# Reading a Binding Surface: Charge, Size and Fit on a VapC-Family Toxin

The surface in question is a mixed one. Two exposed strand edges offer backbone groups for pairing, a helix between them in sequence presents greasy side chains, and loops add tyrosines and a proline. Acidic and basic residues are scattered across it, so a binder must match charge as well as shape. The target is a type II toxin-antitoxin system VapC family toxin from Thermoproteota, and VapC toxins are generally known as ribonucleases that cut RNA. The binder is a minibinder of 94 residues.

Target sequence: MFTVVEYPPSLKYVPEVIYPTKRDYALAIKWQVMLRKRGSPLPAVDLLIAAIAFNRGMELVTLDKHFEAVKQVEPQLRIVNRV

Starting binder sequence: GEEEEEEEEAEEAAAELAEVLAEIAEEVAEVAERKGKSSSSIKLAVIYAPEGNTAGFLVIFDEDKGKAYVVTAPRGEREEFVKAVVKLFEEIIS

Folding the sequences together gives this model.
């Protein structure tokens, strides 16, 4: 006798939880130092999110235009803000 | 003392994240089934960072397109957070 509770009808998509790595934290800190010198610091969490996307080679898709400040110190960060 | 309070806060945040993730996984699975889709190129990831009034952060990775989508919500708006994530997932797999 099996119960439906063990598995939903299909587990074809299970979320993968991504945790920040030491590299992600180090990069976010580096960017914050550089941004503070330029007078445009960002919230630490936002920098961490951007660092994770950058370290994974992903394009960051966001409606928040203040992420553009990161490009001033990391020009290779790709941001799309027209979604 | 302070160390115990920090550990308790982290445990509470982890439990909240696990509950939110379970809810999102169920809703996302329903959407994928309804659309007749199964895509290994799209991963749903929650980057946990409980700061201020933020309930959590979500990143949806579309590996085929190389895009990371960010969704956030205020801490008191968990239901709105889940709905926003599910709606964005549905748009991505459409």
């Amino acid at each position: 006798m099996f119960t439906v509770v063990e598995y939903p009808p299909s587990l074809k998509y299970v979320p993968e939880v991504i945790y920040p790595t030491k590299r992600d934290y180090a990069l976010a800190i580096k960017w914050q130092v550089m941004l503070r010198k330029r007078g445009s610091p960002l919230p630490a969490v936002d920098l961490l999110i951007a660092a994770i996307a950058f370290n994974r080679g992903m394009e960051l898709v966001t409606l928040d235009k203040h992420f553009e400040a990161v490009k001033q110190v990391e020009p290779q960060l790709r941001i799309v803000n027209r979604v | 003392g302070e160390e115990e309070e920090e550990e308790e806060e982290a445990e509470e945040a982890a439990a909240e994240l696990a509950e939110v993730l379970a809810e999102i996984a169920e809703e996302v699975a329903e959407v994928a089934e309804r659309k007749g889709k199964s895509s290994s190129s799209i991963k749903l990831a929650v980057i946990y960072a409980p700061e201020g009034n933020t309930a959590g952060f979500l990143v949806i990775f579309d590996e085929d397109k190389g895009k990371a989508y960010v969704v956030t919500a205020p801490r008191g708006e968990r239901e709105e957070f889940v709905k926003a994530v599910v709606k964005l997932f549905e748009e991505i797999i459409s």

On the target, one strand carries E16, V17 and I18, and another carries E59, L60, V61 and T62. The helix face includes V45, I49, I52 and A53. Y13, P15 and Y19 lie in loops, and R82 adds positive charge at the edge.

The structures here are models, and whether each change strengthens, weakens or preserves binding is likewise a computed judgement, not a laboratory measurement. The starting binder is the first parent sequence. The model does not place it reliably on the target, so its contacts cannot be described.

## I42->Y, K67->E and A68->T

Three changes fall on the binder's strands. I42->Y, in the first strand, exchanges an aliphatic side chain for a larger aromatic one with a hydroxyl. In the third strand, K67->E reverses a charge and A68->T adds a little bulk and polarity. What the old residues touch is unknown.

This design ranks lower than the parent sequence, which stays in place. The new residues have no reliable placement either, so the contacts offer no explanation.

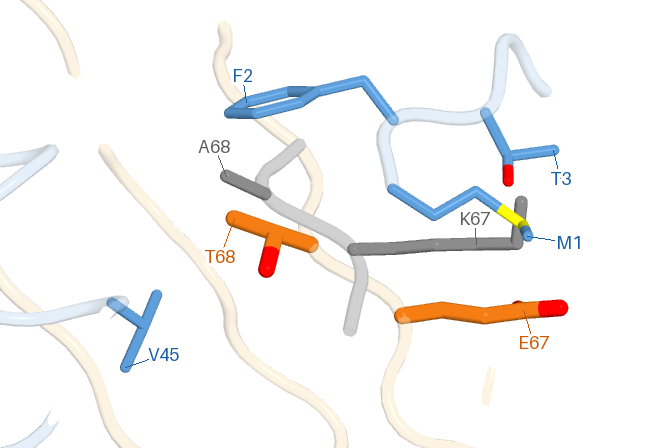
Close-up of A68->T and K67->E, with the old binder laid onto the new pose: old side chains gray, new ones orange, and target residues M1, F2, T3 and V45 blue. Throughout, dashed lines are the polar contacts of just the one model drawn; the discussion ignores those that don't recur across predictions.

## K67->R and V70->L

Both changes are conservative and sit in the third strand. K67->R keeps the positive charge, while V70->L lengthens an aliphatic side chain. The parent still gives no dependable contacts for comparison.

Computed binding is essentially level, and the parent sequence is retained. In the new model, the binder's R67 forms a salt bridge with the target's E59 and packs against V61, but it also lies near the like-charged R82. L70 rests on I49 and F67, and its backbone pairs with that of V61. The mixed charge surroundings of R67 may help explain the even result, though the two changes are not separated.

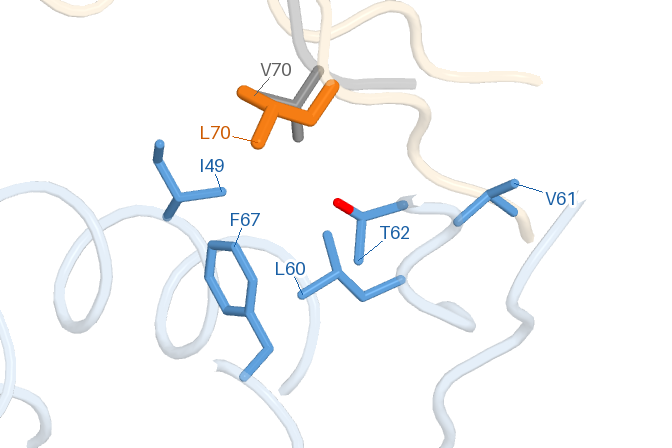
Close-up of V70->L beside target residues I49, L60, V61, T62 and F67.

## L21->Y, A45->T, Y69->L and F89->W

This design spreads its changes widely. L21->Y places an aromatic residue in the first helix, A45->T adds a polar group in the first strand, Y69->L removes an aromatic ring from the third strand, and F89->W enlarges one in the second helix. The old contacts remain undefined.

The design comes out behind in the prediction, and the parent sequence is unchanged. No new contact can be assigned with confidence, so neither the cause nor the responsible change can be identified.

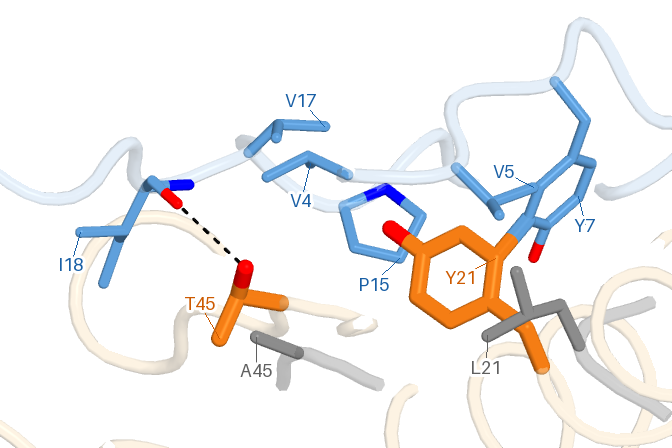
Close-up of L21->Y and A45->T, with the old binder laid onto the new pose, near target residues V4, V5, Y7, P15, V17 and I18.

## K43->R, Y48->A and A49->T

These changes cluster at the end of the first strand and in the loop after it. K43->R preserves positive charge, Y48->A trims a large aromatic side chain to a methyl group, and A49->T adds a small, partly polar one. The parent's contacts here are again unresolved.

The design ranks far higher and becomes the new parent sequence. The binder now has a well-defined modelled interface. R43 forms a salt bridge with the target's E16, A48 pairs through its backbone with I18 and packs against Y19, and T49 packs against V45. Lysine at 43 was already positive, so charge alone does not set the new design apart; the smaller residue at 48 may make room beside Y19, but the trio was tested together.

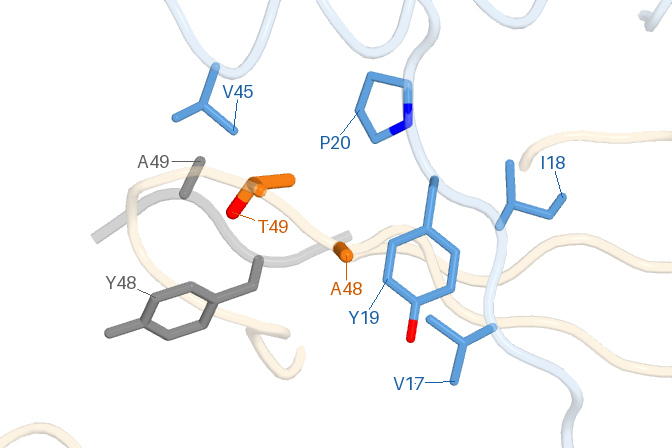
Close-up of Y48->A and A49->T with target residues V17, I18, Y19, P20 and V45.

## A18->R and T72->S

A18->R puts a long, positive side chain in the first helix, where the alanine only grazes the target's V5. T72->S, in the third strand, removes a methyl group but keeps a hydroxyl. The threonine pairs through its backbone with V61 and hydrogen-bonds to T62.

Computed binding goes up, and both changes are carried forward. R18 makes no lasting contact, whereas S72 hydrogen-bonds to D64. The binder also shifts: A25 now packs against V14, and I47 exchanges I49 for P20. A hydroxyl is compatible with the polar, acidic D64, but with the whole binder moving, neither change can claim the gain.

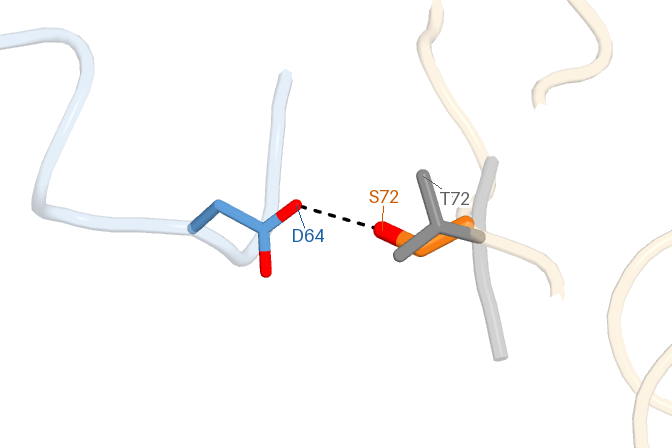
Close-up of T72->S, with the old binder laid onto the new pose, beside target residue D64.

## P50->R, K67->E and A68->V

P50->R replaces a loop proline that packs against the target's Y25. K67->E reverses the charge of a lysine that bridges to E59 and packs against V61. A68->V enlarges an alanine that touches M58 and pairs through its backbone with E59 and V61.

This design ranks far lower, leaving the parent sequence as it was. The model no longer places any of the three new residues reliably. A likely contributor is charge: glutamate at 67 would face the acidic E59 where lysine had complemented it. The other two changes could also contribute.

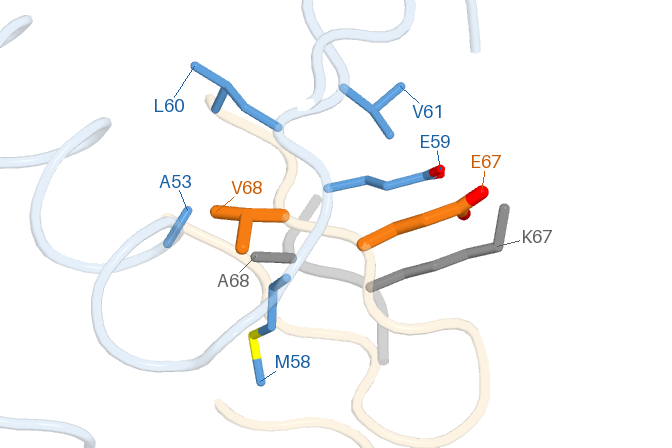
Close-up of A68->V and K67->E near target residues A53, M58, E59, L60 and V61.

## A25->S, A48->V and E63->Q

A25->S adds a hydroxyl to a first-helix residue that packs against V14. A48->V adds bulk in the loop, where alanine pairs with the backbone of I18 and touches Y19. E63->Q removes a charge from a loop residue that only brushes M58.

In silico, the design underperforms by a wide margin, and the parent sequence stands. Yet S25 keeps V14 and gains a hydrogen bond to the backbone of S10, V48 keeps its earlier contacts and adds V17, and Q63 still only brushes M58. The contacts do not explain the drop.

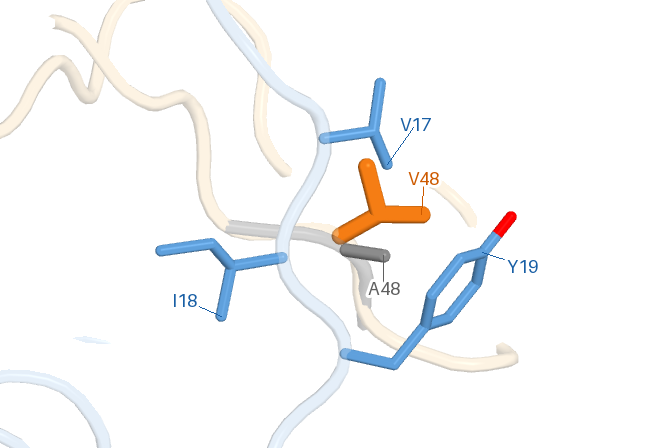
Close-up of A48->V with target residues V17, I18 and Y19.

## A68->M

This is a single change in the third strand. The alanine packs against M58, while its backbone pairs with E59 and V61. Methionine replaces its short side chain with a long, flexible, hydrophobic one.

The design comes out ahead in the prediction, and M68 enters the parent sequence. The backbone pairing remains, while the side chain now packs against I49, I52 and A53 as well as M58. Because nothing else changes, the gain belongs to this substitution. Its likely basis is size: methionine covers greasy surface that alanine cannot reach.

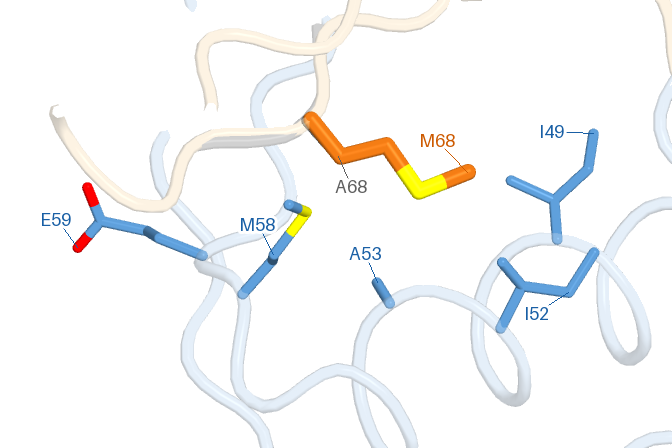
Close-up of A68->M with target residues I49, I52, A53, M58 and E59.

## V70->L

V70->L returns, this time alone. In the parent, the valine packs against I49 and pairs through its backbone with V61.

Computed binding holds steady, so the parent sequence keeps its valine. L70 retains both interactions and adds packing against T62 and F67. The longer side chain suits this greasy pocket, but its extra contact brings no clear predicted benefit by itself.

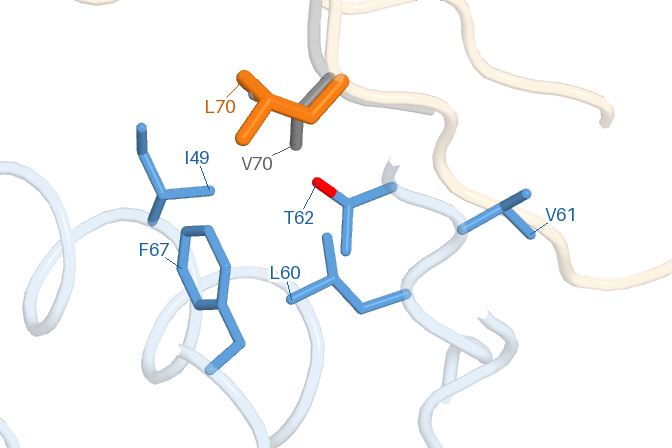
Close-up of V70->L with target residues I49, L60, V61, T62 and F67.

## I47->W and T49->M

I47 lies in the first strand and packs against I18, P20 and I52. I47->W substitutes a much larger aromatic residue. Nearby in the loop, T49->M replaces a threonine that lightly touches Y25 and V45 with a longer hydrophobic residue.

The design ranks far lower, and the parent sequence is kept. W47 still meets I18 but trades P20 and I52 for V45 and I49, while M49 finds no stable partner. Elsewhere, A25 loses V14 and E91 loses its salt bridge with R82. Tryptophan's size may disturb the fit, although M49 could share responsibility.

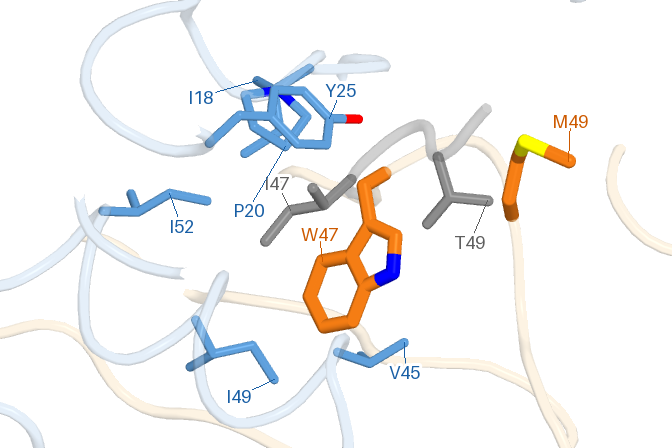
Close-up of I47->W and T49->M with target residues I18, P20, Y25, V45, I49 and I52.

## I24->M, L44->F and F61->W

All three residues are hydrophobic before and after. I24->M alters a first-helix residue that grazes P15. L44->F changes a first-strand residue that packs against Y13 and P15 and pairs with the backbone of E16. F61->W enlarges a second-strand aromatic residue resting on I18, R56 and M58.

The design comes out behind, so the parent sequence does not change. M24 packs more firmly against P15, F44 preserves its predecessor's contacts, and W61 adds I52. S39, however, loses its backbone hydrogen bond to Y13. That loss may matter, but the contacts as a whole do not clearly account for the result.

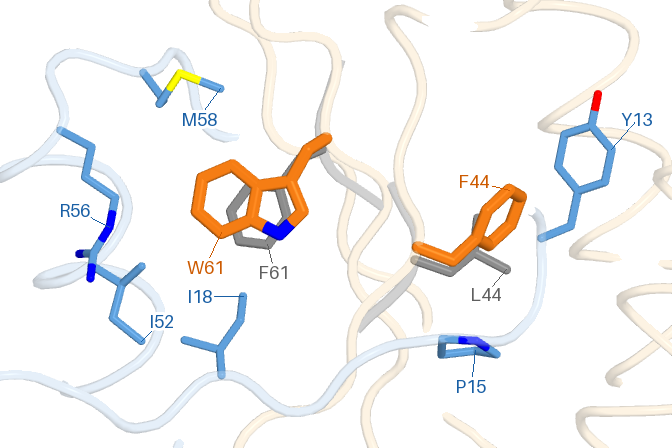
Close-up of L44->F and F61->W with target residues Y13, P15, I18, I52, R56 and M58.

## A45->P, E63->D and G66->T

A45->P alters a first-strand residue that packs against E16 and I18. E63->D shortens an acidic loop residue that barely meets M58. G66->T adds a side chain to a third-strand glycine whose backbone pairs with E59.

Computed binding goes down sharply, and the parent sequence remains. None of the new residues has a dependable placement. Proline is generally a poor fit within a strand, so A45->P is a reasonable suspect, but G66->T also alters a pairing strand and the two are not separated.

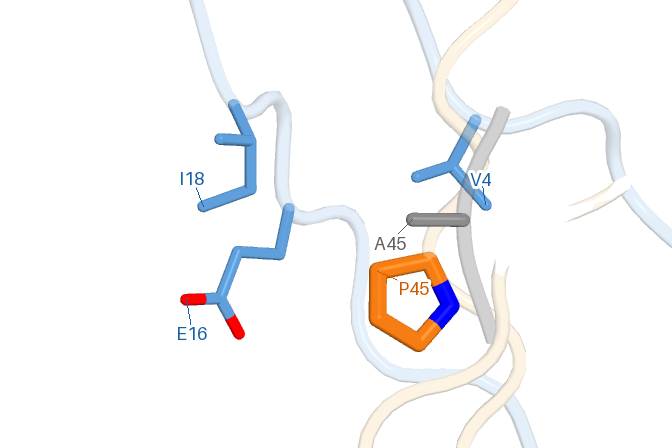
Close-up of A45->P with target residues V4, E16 and I18.

## S38->A and I47->N

S38->A removes a hydroxyl from a loop residue that hydrogen-bonds to K12 and packs against it. I47->N replaces the aliphatic residue against I18, P20 and I52 with a polar one.

This design ranks far below the parent sequence, which is retained. The binder shifts: A38 only grazes Y7, while N47 hydrogen-bonds to the backbone of M1 and packs against F2. First-helix contacts with V14 and Y13 disappear. Asparagine's polarity probably suits the original greasy site poorly, though the loss of S38 may also count.

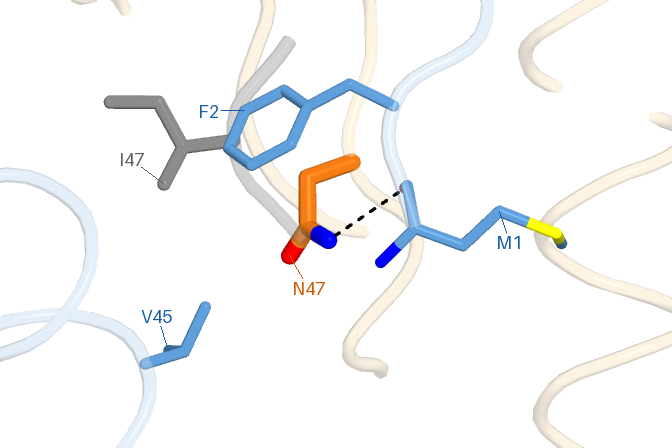
Close-up of I47->N, with the old binder laid onto the new pose, near target residues M1, F2 and V45.

## S39->A and F89->K

S39 is a loop residue whose backbone hydrogen-bonds to Y13, and S39->A removes only its side-chain hydroxyl. F89->K, in the second helix, replaces an aromatic residue packed against Y13 with a long, charged one.

The design underperforms heavily in silico, and the parent sequence stays. The binder moves, neither new residue holds a steady contact, and V28 and L44 also lose Y13. Exchanging an aromatic ring for a charge is the more drastic change beside a tyrosine, so F89->K is the likelier cause, but this remains an inference.

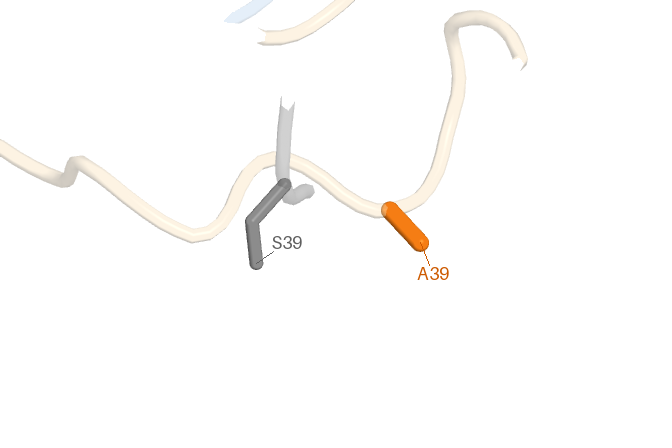
Close-up of S39->A, with the old binder laid onto the new pose and no target residue near enough to be drawn.

## A45->D and L88->S

A45->D introduces negative charge where the first-strand alanine packs against E16 and I18. L88->S, in the second helix, replaces a hydrophobic residue packed against R82 with a small polar one.

The design ranks far lower, and the parent sequence persists. D45 still touches E16 and I18, but now brings like charge close to E16. S88 hydrogen-bonds to R82. Repulsion at E16 is a plausible reason for the decline, although losing L88's bulk may contribute.

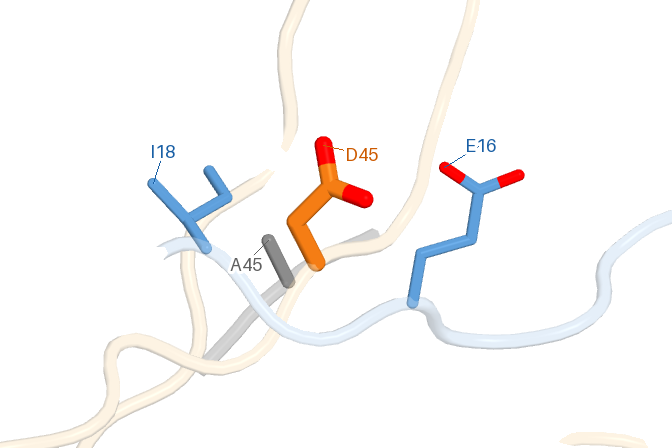
Close-up of A45->D with target residues E16 and I18.

## V46->A, G56->Y, V70->L and V85->T

V46->A trims a first-strand residue that packs against V17 and pairs through its backbone with E16 and I18. G56->Y adds a large aromatic side chain in the second strand, and V85->T adds polarity in the second helix; neither old residue has a steady target contact. V70->L again lengthens the residue beside I49 and V61.

The design ranks higher and becomes the parent sequence. A46 keeps its backbone pairing but gives up V17. L70 again reaches T62 and F67, while Y56 and T85 make no lasting contact. Elsewhere, I24 packs against P15 and T49 against V45. V70->L was neutral alone, so the gain probably depends on the other changes or the combination; the contacts do not say which.

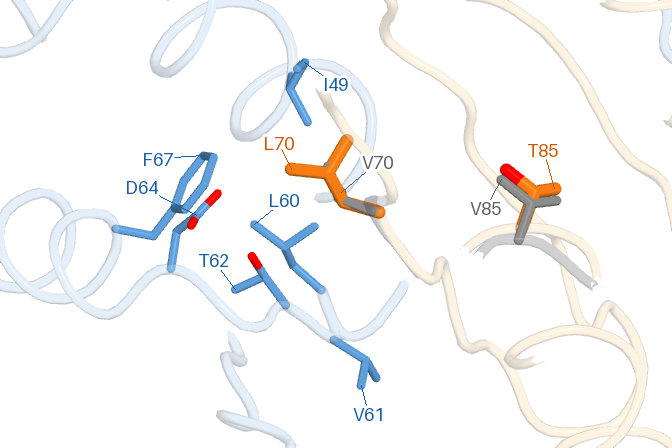
Close-up of V70->L and V85->T with target residues I49, L60, V61, T62, D64 and F67.

This last design is the overall best, ranking far above the starting binder in the prediction, with a confidently modelled interface.

Final binder sequence: GEEEEEEEEAEEAAAELREVLAEIAEEVAEVAERKGKSSSSIRLAAIATPEGNTAYFLVIFDEDKGKMYLVSAPRGEREEFVKATVKLFEEIIS

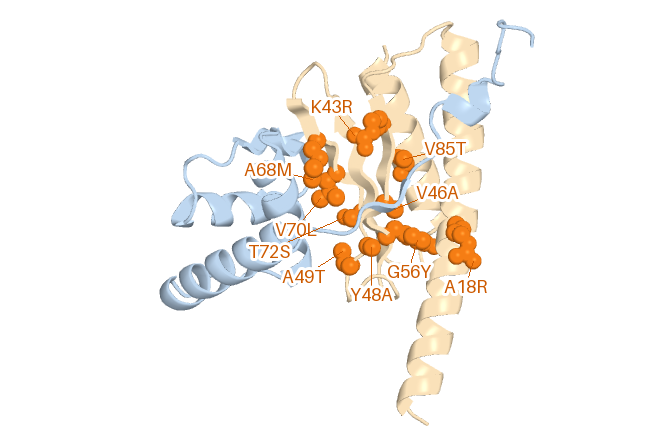
The whole final complex, with the target pale blue, the binder pale orange, and side chains that differ from the start shown as orange spheres.

## What this target wants from a binder

The predictions favor two pairing strands with complementary charge. In the first, R43 faces E16 while the backbones of L44, A46 and A48 pair with the E16 to I18 strand. In the third, K67 faces E59 while G66, M68 and L70 pair along E59 to V61. Positive charge suits position 67: arginine appears in a level design, whereas glutamate appears in two that rank lower, always with other changes.

Between these strands, the helix face calls for hydrophobic side chains of fitted size. Methionine at 68 has the clearest support, having beaten alanine alone. Valine and leucine are about equally acceptable at 70. Isoleucine at 47 is preferable to the tryptophan and asparagine designs, though both carried a second change.

Small residues look safest at 45 and 48. Threonine, proline and aspartate at 45, and valine at 48, all occur in lower-ranking designs, but never alone. Around Y13 and P15, the best model uses a greasy cluster including L21, I24, V28, L44 and F89; a charge at 89 is a poor bet. At the edge, L88 and E91 both engage R82.

The predictions therefore advise against acidic groups near E16 or E59, polar residues in the greasy center, and bulk added without regard to fit. Where changes were tested together, these are leads to test singly, not settled rules.